Interviewer: A binder for this site has to cover exposed hydrophobic side chains while accommodating the charged residues around them. The target is a PRC-barrel domain-containing protein from Methanobacteriales, and the binder is a nanobody, with each chain numbered sequentially.

The target sequence is: MRIVEEMVGKEVLDSSAKVIGKVKDVEVDIESQAIESLVLGKGGISEGLGLSKGETIVPYEMVKKIGDKILLKGPEE

The starting nanobody is: QVQLQESGGGLVQAGGSLRLSCAASGRTDILNTMGWFRQAPGKEREFVAAVYLPRGSTYYADSVKGRFTISRDNAKNTVFLQMNSLKPEDTAVYYCAGVENPIFTPYEDSVDYWGKGTQVTVSS

In silico complex, binder last:
Amino acid sequence: MRIVEEMVGKEVLDSSAKVIGKVKDVEVDIESQAIESLVLGKGGISEGLGLSKGETIVPYEMVKKIGDKILLKGPEE
Amino acid sequence: QVQLQESGGGLVQAGGSLRLSCAASGRTDILNTMGWFRQAPGKEREFVAAVYLPRGSTYYADSVKGRFTISRDNAKNTVFLQMNSLKPEDTAVYYCAGVENPIFTPYEDSVDYWGKGTQVTVSS
């Protein structure tokens, strides 16, 4: 998997199909060689919520599916 | 349903070190992230550091990277902030923060629970 091709720039949706943001970066733990989290920048409808820059941190275990968009797990998953 | 209690603040000379603790009590099982914000006089409360409790992933503001280390205890209800190489600009009230949502933003409006704060004063 190539992270830039498969993740960076994709919109991230919660389980209600609400856009949380776009993947700006991916945080990796080098020792475990595992993806720790997605770092999201402003995107979708979140402009009205944030007055400034601000990043959103999504733990990678919250990811349910990666396609044209990234879908997150619901509260019970 | 969650109470946060900070300790460890005080007066320290520039270049010194200080360790803050924050104990969570009550319904601590609903917390996914614990961390620290700080507020200097005349400034807005700003993000300092956070730890994602289930996996231990850590996040830092650029201004403290390399100097501060956040950690959690084995029970995941106490977090610590080790502050090294302190500067006068680190002088602030430090607030413990608790967040229920596993998705976290470094804004004060994403925080569900606040401690009362502990003063850190770094003399030059």

How do they meet?

Designer: All structures and binding effects here come from prediction, not laboratory measurement. In the binder's CDR2, Y52 and R55 engage target E61, S57 hydrogen-bonds to target E36, and Y59 to target S37. In CDR3, P102 and I103 cover target M62, V58 and L72, while F104 makes a backbone hydrogen bond with target I57. Binder T105 rests on target T56, and Y107 reaches the backbone of target K53 and G54.

Interviewer: That design is our incumbent, the best so far, and every substitution is on the binder. Does R55K+F104Q bind more tightly?

Designer: No, less tightly, by prediction. Binder R55 had a salt bridge to target E61, and F104 paired with the backbone of target I57. The candidate has no reliable placement. Lysine keeps the charge while glutamine gives up an aromatic ring, but their effects can't be separated.

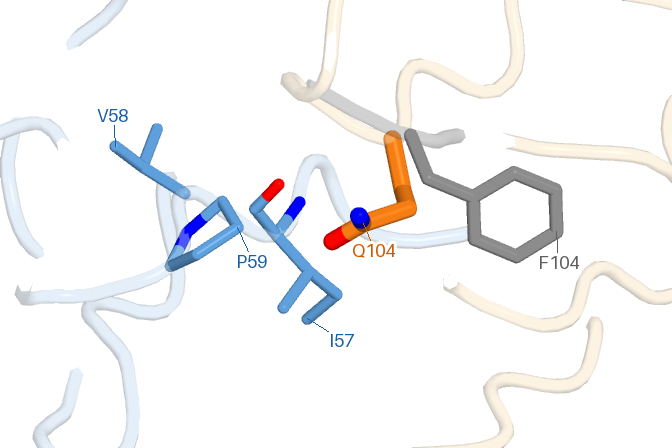
F104Q beside target I57, V58 and P59, with the old side chain gray, the new one orange and target residues blue. These views use one predicted model apiece and draw its polar contacts as dashes; the description keeps to bonds found in a majority of the models.

Interviewer: How does predicted affinity change with Y52F?

Designer: It falls. Binder Y52 packs against target P59 and E61 and hydrogen-bonds to E61; with phenylalanine, the complex becomes uncertain. Only a hydroxyl is removed, which suggests that its bond to the glutamate helps anchor CDR2.

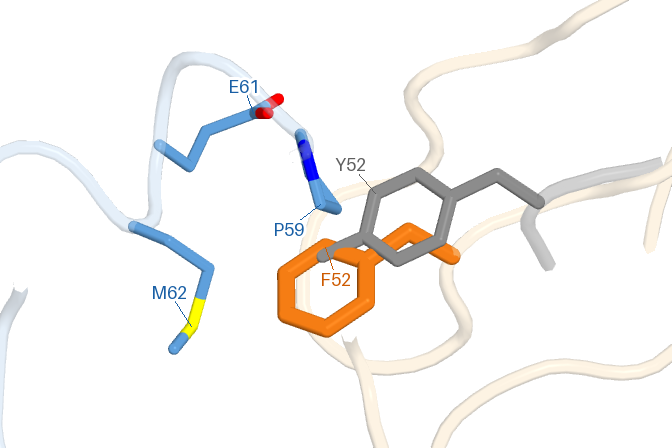
Y52F with target P59, E61 and M62.

Interviewer: Should S57G bind worse than the incumbent?

Designer: No, it should bind about the same. Binder S57 hydrogen-bonds to target E36, whereas glycine only grazes it. That bond seems dispensable, perhaps because water can replace it. The incumbent stays.

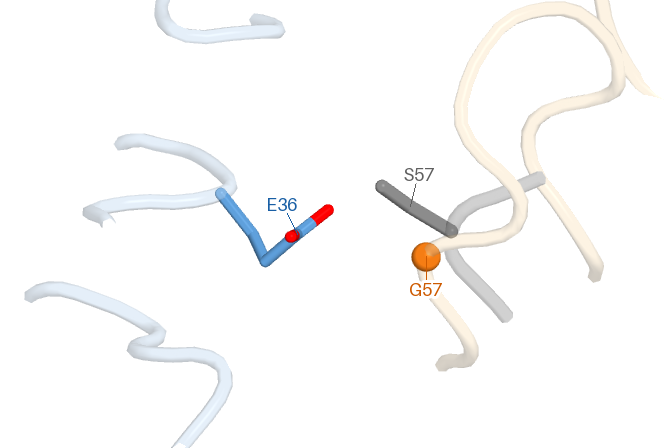
S57G with target E36.

Interviewer: Is Y52F+T105P+Y107G a better binder?

Designer: No, it's predicted to be poorer, with no dependable arrangement on the target. It removes the hydroxyl that bonds to target E61, changes the residue resting on target T56, and deletes the side chain reaching target K53 and G54. Y52F is unfavorable alone, so this says little about the other two.

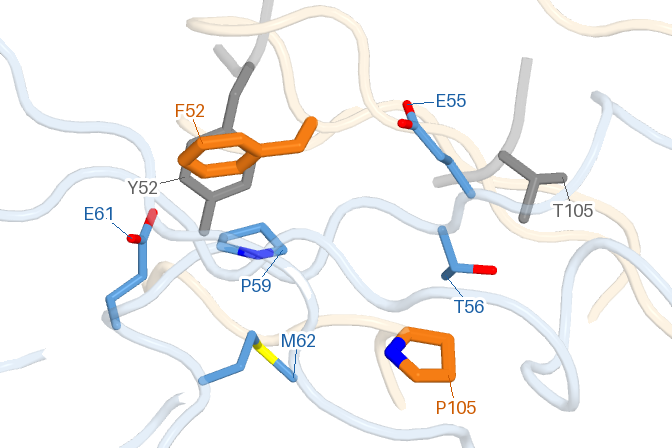
Y52F and T105P with target E55, T56, P59, E61 and M62.

Interviewer: Could F104W boost binding?

Designer: Yes, the prediction is stronger binding. Tryptophan keeps the backbone hydrogen bond to target I57 and also packs against that residue, plausibly because the larger ring reaches more of its nonpolar surface. Binder S57 gains packing on target E36 too. This becomes the incumbent.

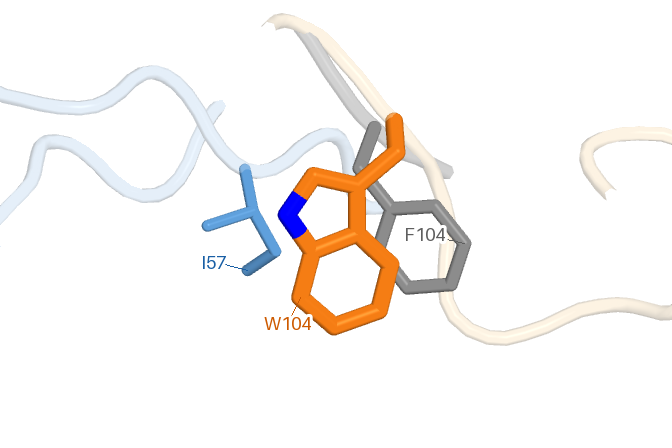
F104W with target I57.

Interviewer: Does R55I+I103V+W104E bind more tightly than that?

Designer: No, far less tightly in the prediction, and its position is unresolved. Binder R55 lay against target E61, I103 against target V58 and M62, and W104 against target I57. Trading a positive charge for a negative one near an acidic, partly hydrophobic surface could be costly, though no substitution is isolated.

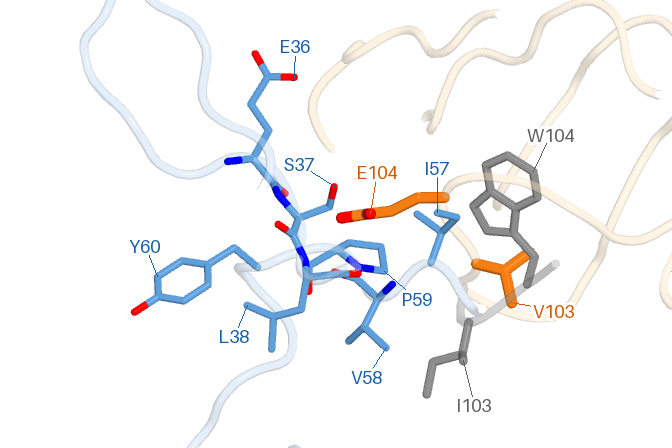
W104E and I103V, laid onto the earlier design's pose, with target E36, S37 and I57 through Y60.

Interviewer: What happens to predicted affinity with P54R+I103V+W104V?

Designer: It falls sharply, again without a trustworthy pose. Binder P54 only brushed target E61, but I103 and W104 covered target V58, M62 and I57. Two smaller side chains may leave that surface poorly covered, and losing the proline may reshape CDR2.

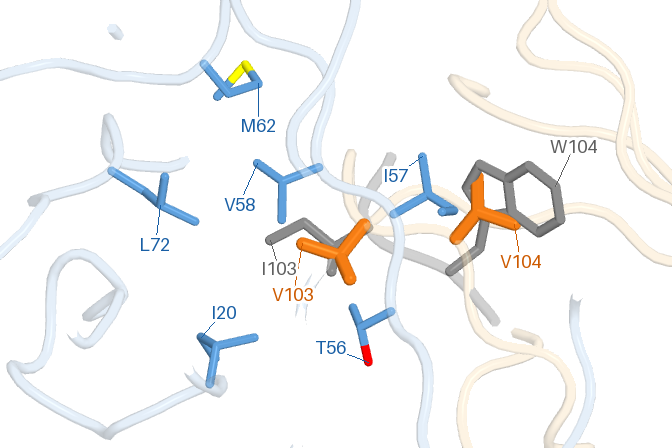
I103V and W104V with target I20, T56, I57, V58, M62 and L72.

Interviewer: Should T33Y+Y107H bind worse?

Designer: No, it should bind better. Binder position 33, in CDR1, goes from no steady contact to lightly touching target I57 and P59, and H107 packs on target K53 as the tyrosine did. Binder P102 gains target P59, T105 shifts its packing from target T56 to G54 and E55, and W104 loses its packing on target I57. CDR3 seems to resettle, though I can't credit either substitution alone. Both enter the incumbent.

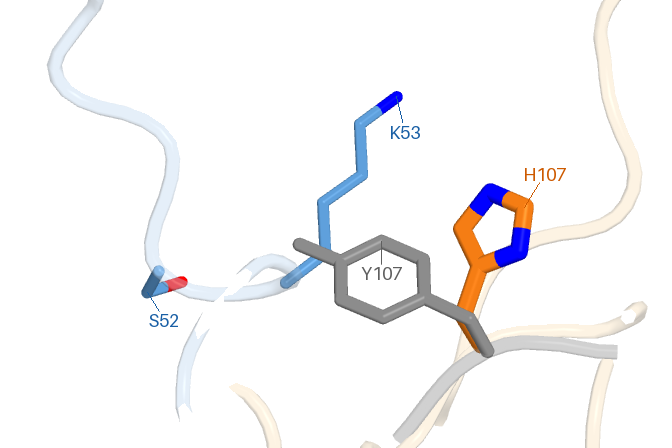
Y107H with target S52 and K53.

Interviewer: Is P106F a better binder than this incumbent?

Designer: No, it's predicted to be far poorer. Both residues pack on target I57, and binder T105 regains packing on target T56. However, binder S57, Y59 and P102 lose packing on target E36, S37 and P59 respectively. The bulky ring may push the rest of the interface out of position.

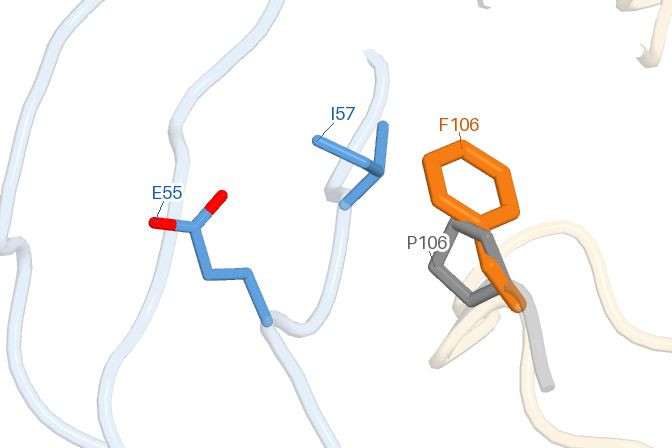
P106F with target E55 and I57.

Interviewer: Could P102Y+I103W+T105H boost binding?

Designer: No, it's expected to reduce binding. Binder Y102 keeps target M62 but swaps P59 for L72, and W103 moves from target V58 and M62 to I20 and T56. H105 loses the threonine's hydrogen bond to target T56 and makes only glancing contact. Binder W104 regains packing on target I57, but P106 loses it and Y59 loses packing on target S37. Three larger side chains seem to displace contacts more than add them.

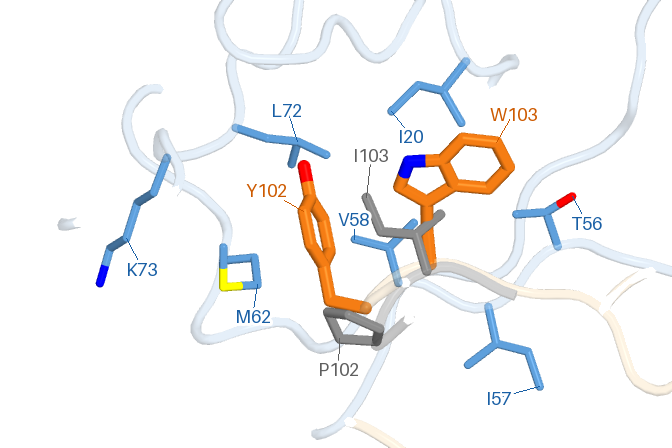
I103W and P102Y with target I20, T56, V58, M62 and L72.

Interviewer: Does I103D bind more tightly?

Designer: No, far less tightly by prediction, with no convincing pose. Binder I103 sits on target V58 and M62. Aspartate there would have to shed water without finding a countercharge, so this lone substitution argues that the position needs a nonpolar side chain.

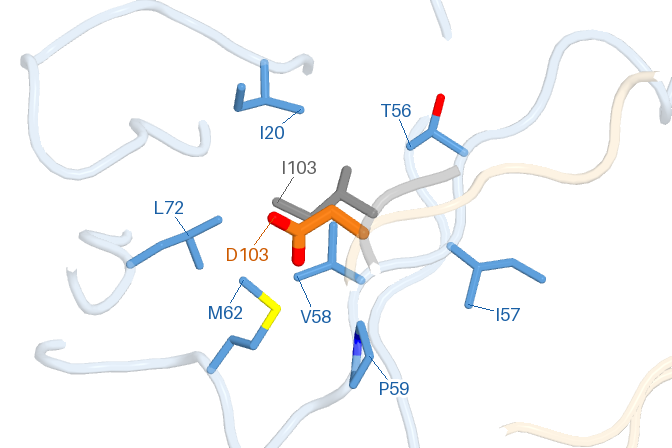
I103D, laid onto the earlier design's pose, with target I20, V58, M62 and L72.

Interviewer: How does predicted affinity respond to W104F+T105I+P106L?

Designer: It rises. Binder F104 keeps the backbone bond to target I57, on which the tryptophan was no longer packing. I105 packs on target T56, replacing a hydrogen bond there and packing on G54 and E55. L106 keeps target I57 and adds both packing and a backbone hydrogen bond with target E55. Unlike proline, leucine has a backbone NH to donate, which may help, though the credit is shared. Binder I103 also gains target I20, while R55 leaves target E61. This is the new incumbent.

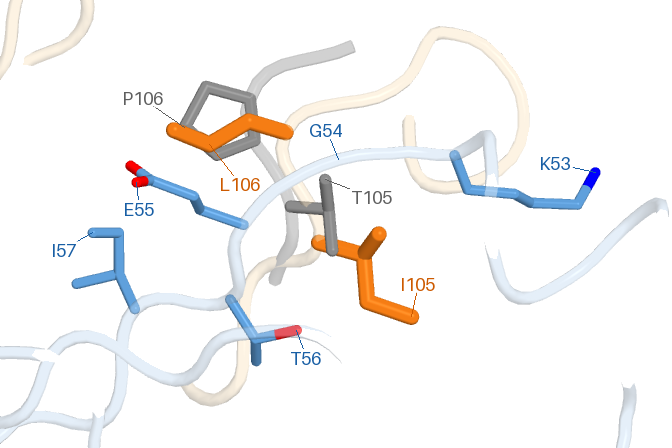
T105I and P106L with target K53 through I57.

Interviewer: Should Y52A+L106I+D109A bind worse?

Designer: Yes, far worse in the prediction. Binder A52 loses the tyrosine's hold on target P59 and E61. I106 keeps the leucine's contacts, and A109 gives up only a faint touch on target K53. Binder Y59 switches its hydrogen bond from target S37 to E27, among other shifts. Given Y52F, I suspect the missing tyrosine, but it isn't isolated here.

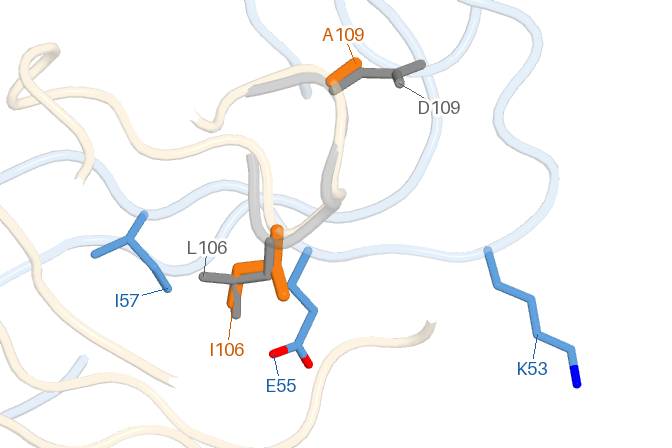
L106I and D109A with target K53, E55 and I57.

Interviewer: Is P54A+L106I a better binder?

Designer: No, it's modelled as poorer. Binder A54 loses a slight contact with target E61, and S57 leaves target E36. Yet I106 keeps its contacts and adds a backbone bond to target G54, binder E44 forms a salt bridge with target K53, and binder F47 and Y59 reach target L51. The contacts don't explain the decline.

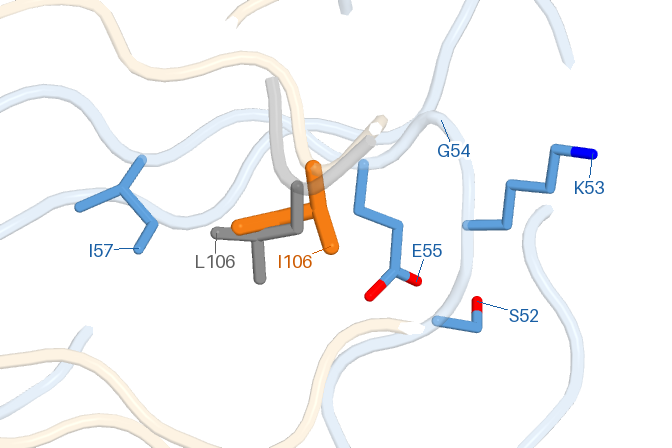
L106I with target S52, K53, G54, E55 and I57.

Interviewer: Could L106S+H107W boost binding?

Designer: No, it's predicted to reduce binding greatly, and the binder finds no clear placement. Binder L106 covered target E55 and I57, and H107 lay against target K53. Serine can still make backbone bonds but offers little packing, while tryptophan may crowd the neighboring loop. Either could be responsible.

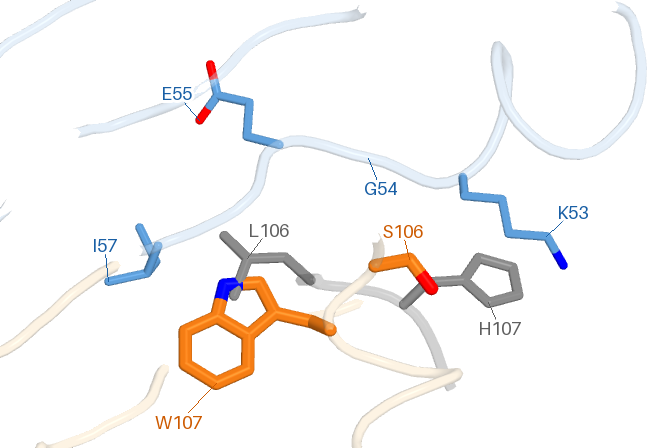
L106S and H107W, laid onto the earlier design's pose, with target K53, G54, E55 and I57.

Interviewer: Does I103T bind more tightly?

Designer: No, less tightly, according to the prediction. Binder I103 packs on target I20 and M62, whereas threonine only skims these and their neighbors. Binder S57 also loses target E36. Threonine is branched like isoleucine but smaller and more polar, so this supports the reading from I103D that the patch prefers hydrocarbon.

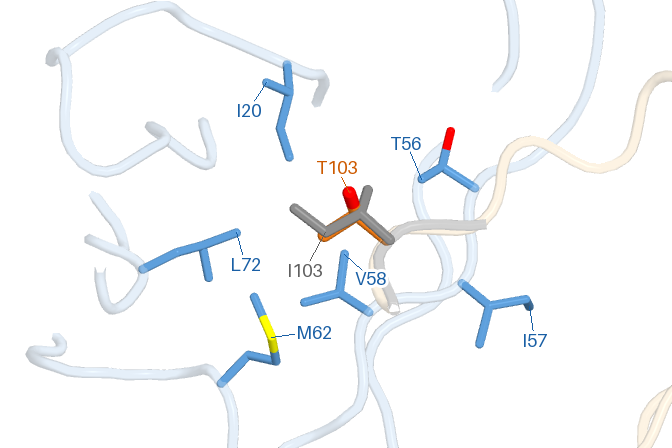
I103T with target I20, T56, I57, V58, M62 and L72.

Interviewer: What does I105T+L106P+H107S do to predicted affinity?

Designer: It falls. Binder T105 recovers its hydrogen bond to target T56, but P106 loses the backbone bond to target E55 and packs on L51 instead of E55 and I57. S107 lets go of target K53, and binder Y59 and I103 lose packing on target S37 and I20. One restored hydrogen bond apparently can't offset all that.

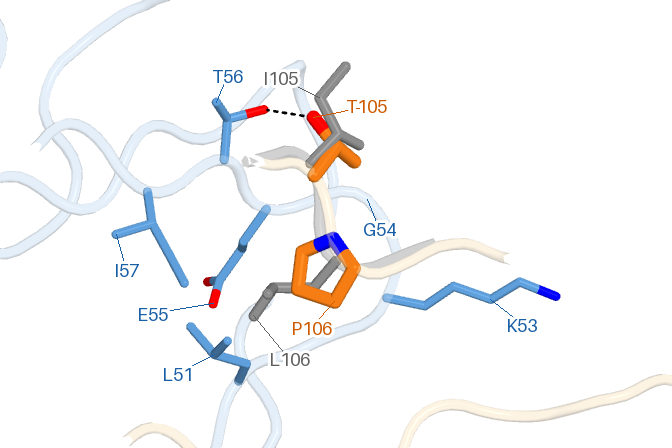
I105T and L106P with target L51 and K53 through I57.

Interviewer: Should S57H bind worse?

Designer: No, it should bind about the same. Histidine packs on target E36 as serine does, although binder I103 loses target I20. With glycine also neutral, position 57 looks tolerant of size. The incumbent stays.

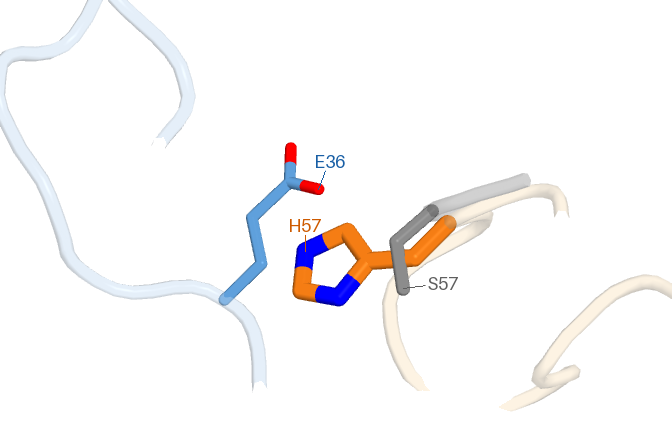
S57H with target E36.

Interviewer: Which design is best overall?

Designer: The incumbent carrying T33Y+T105I+P106L+Y107H, with position 104 back at phenylalanine. It is predicted to bind far better than the start, and its modelled interface is moderately confident.

Its sequence is: QVQLQESGGGLVQAGGSLRLSCAASGRTDILNYMGWFRQAPGKEREFVAAVYLPRGSTYYADSVKGRFTISRDNAKNTVFLQMNSLKPEDTAVYYCAGVENPIFILHEDSVDYWGKGTQVTVSS

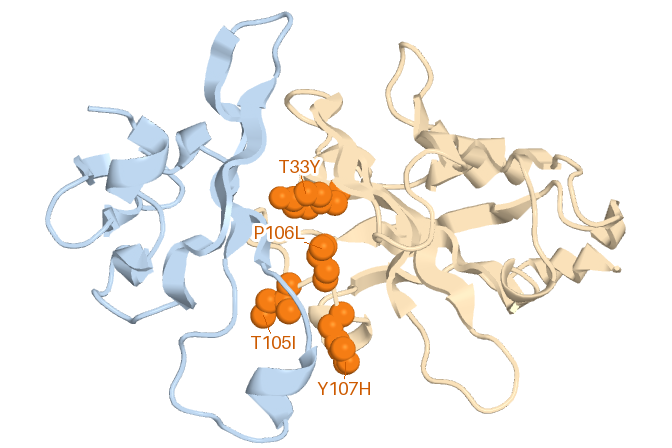
The final complex, with the target pale blue, the binder pale orange and side chains that differ from the start as orange spheres.

Interviewer: So what does this target want from a binder?

Designer: The predictions favor a CDR3 that pairs with the target's backbone at I57 and E55, through binder positions 104 and 106, and covers the nearby side chains. That means isoleucine at 103 against target I20 and M62, beside P102, and an aromatic residue at 104. Isoleucine at 105, leucine at 106 and histidine at 107 suit target T56, I57 and K53, although they are supported only in combinations.

In CDR2, the predictions favor tyrosine at 52, with its ring on target P59 and its hydroxyl bonded to E61. Binder Y59 keeps its bond to target S37, though it is never varied, and position 57 is permissive. Avoid losing the hydroxyl at 52, placing polar or charged residues at 103, putting phenylalanine at 106, or enlarging several CDR3 residues at once.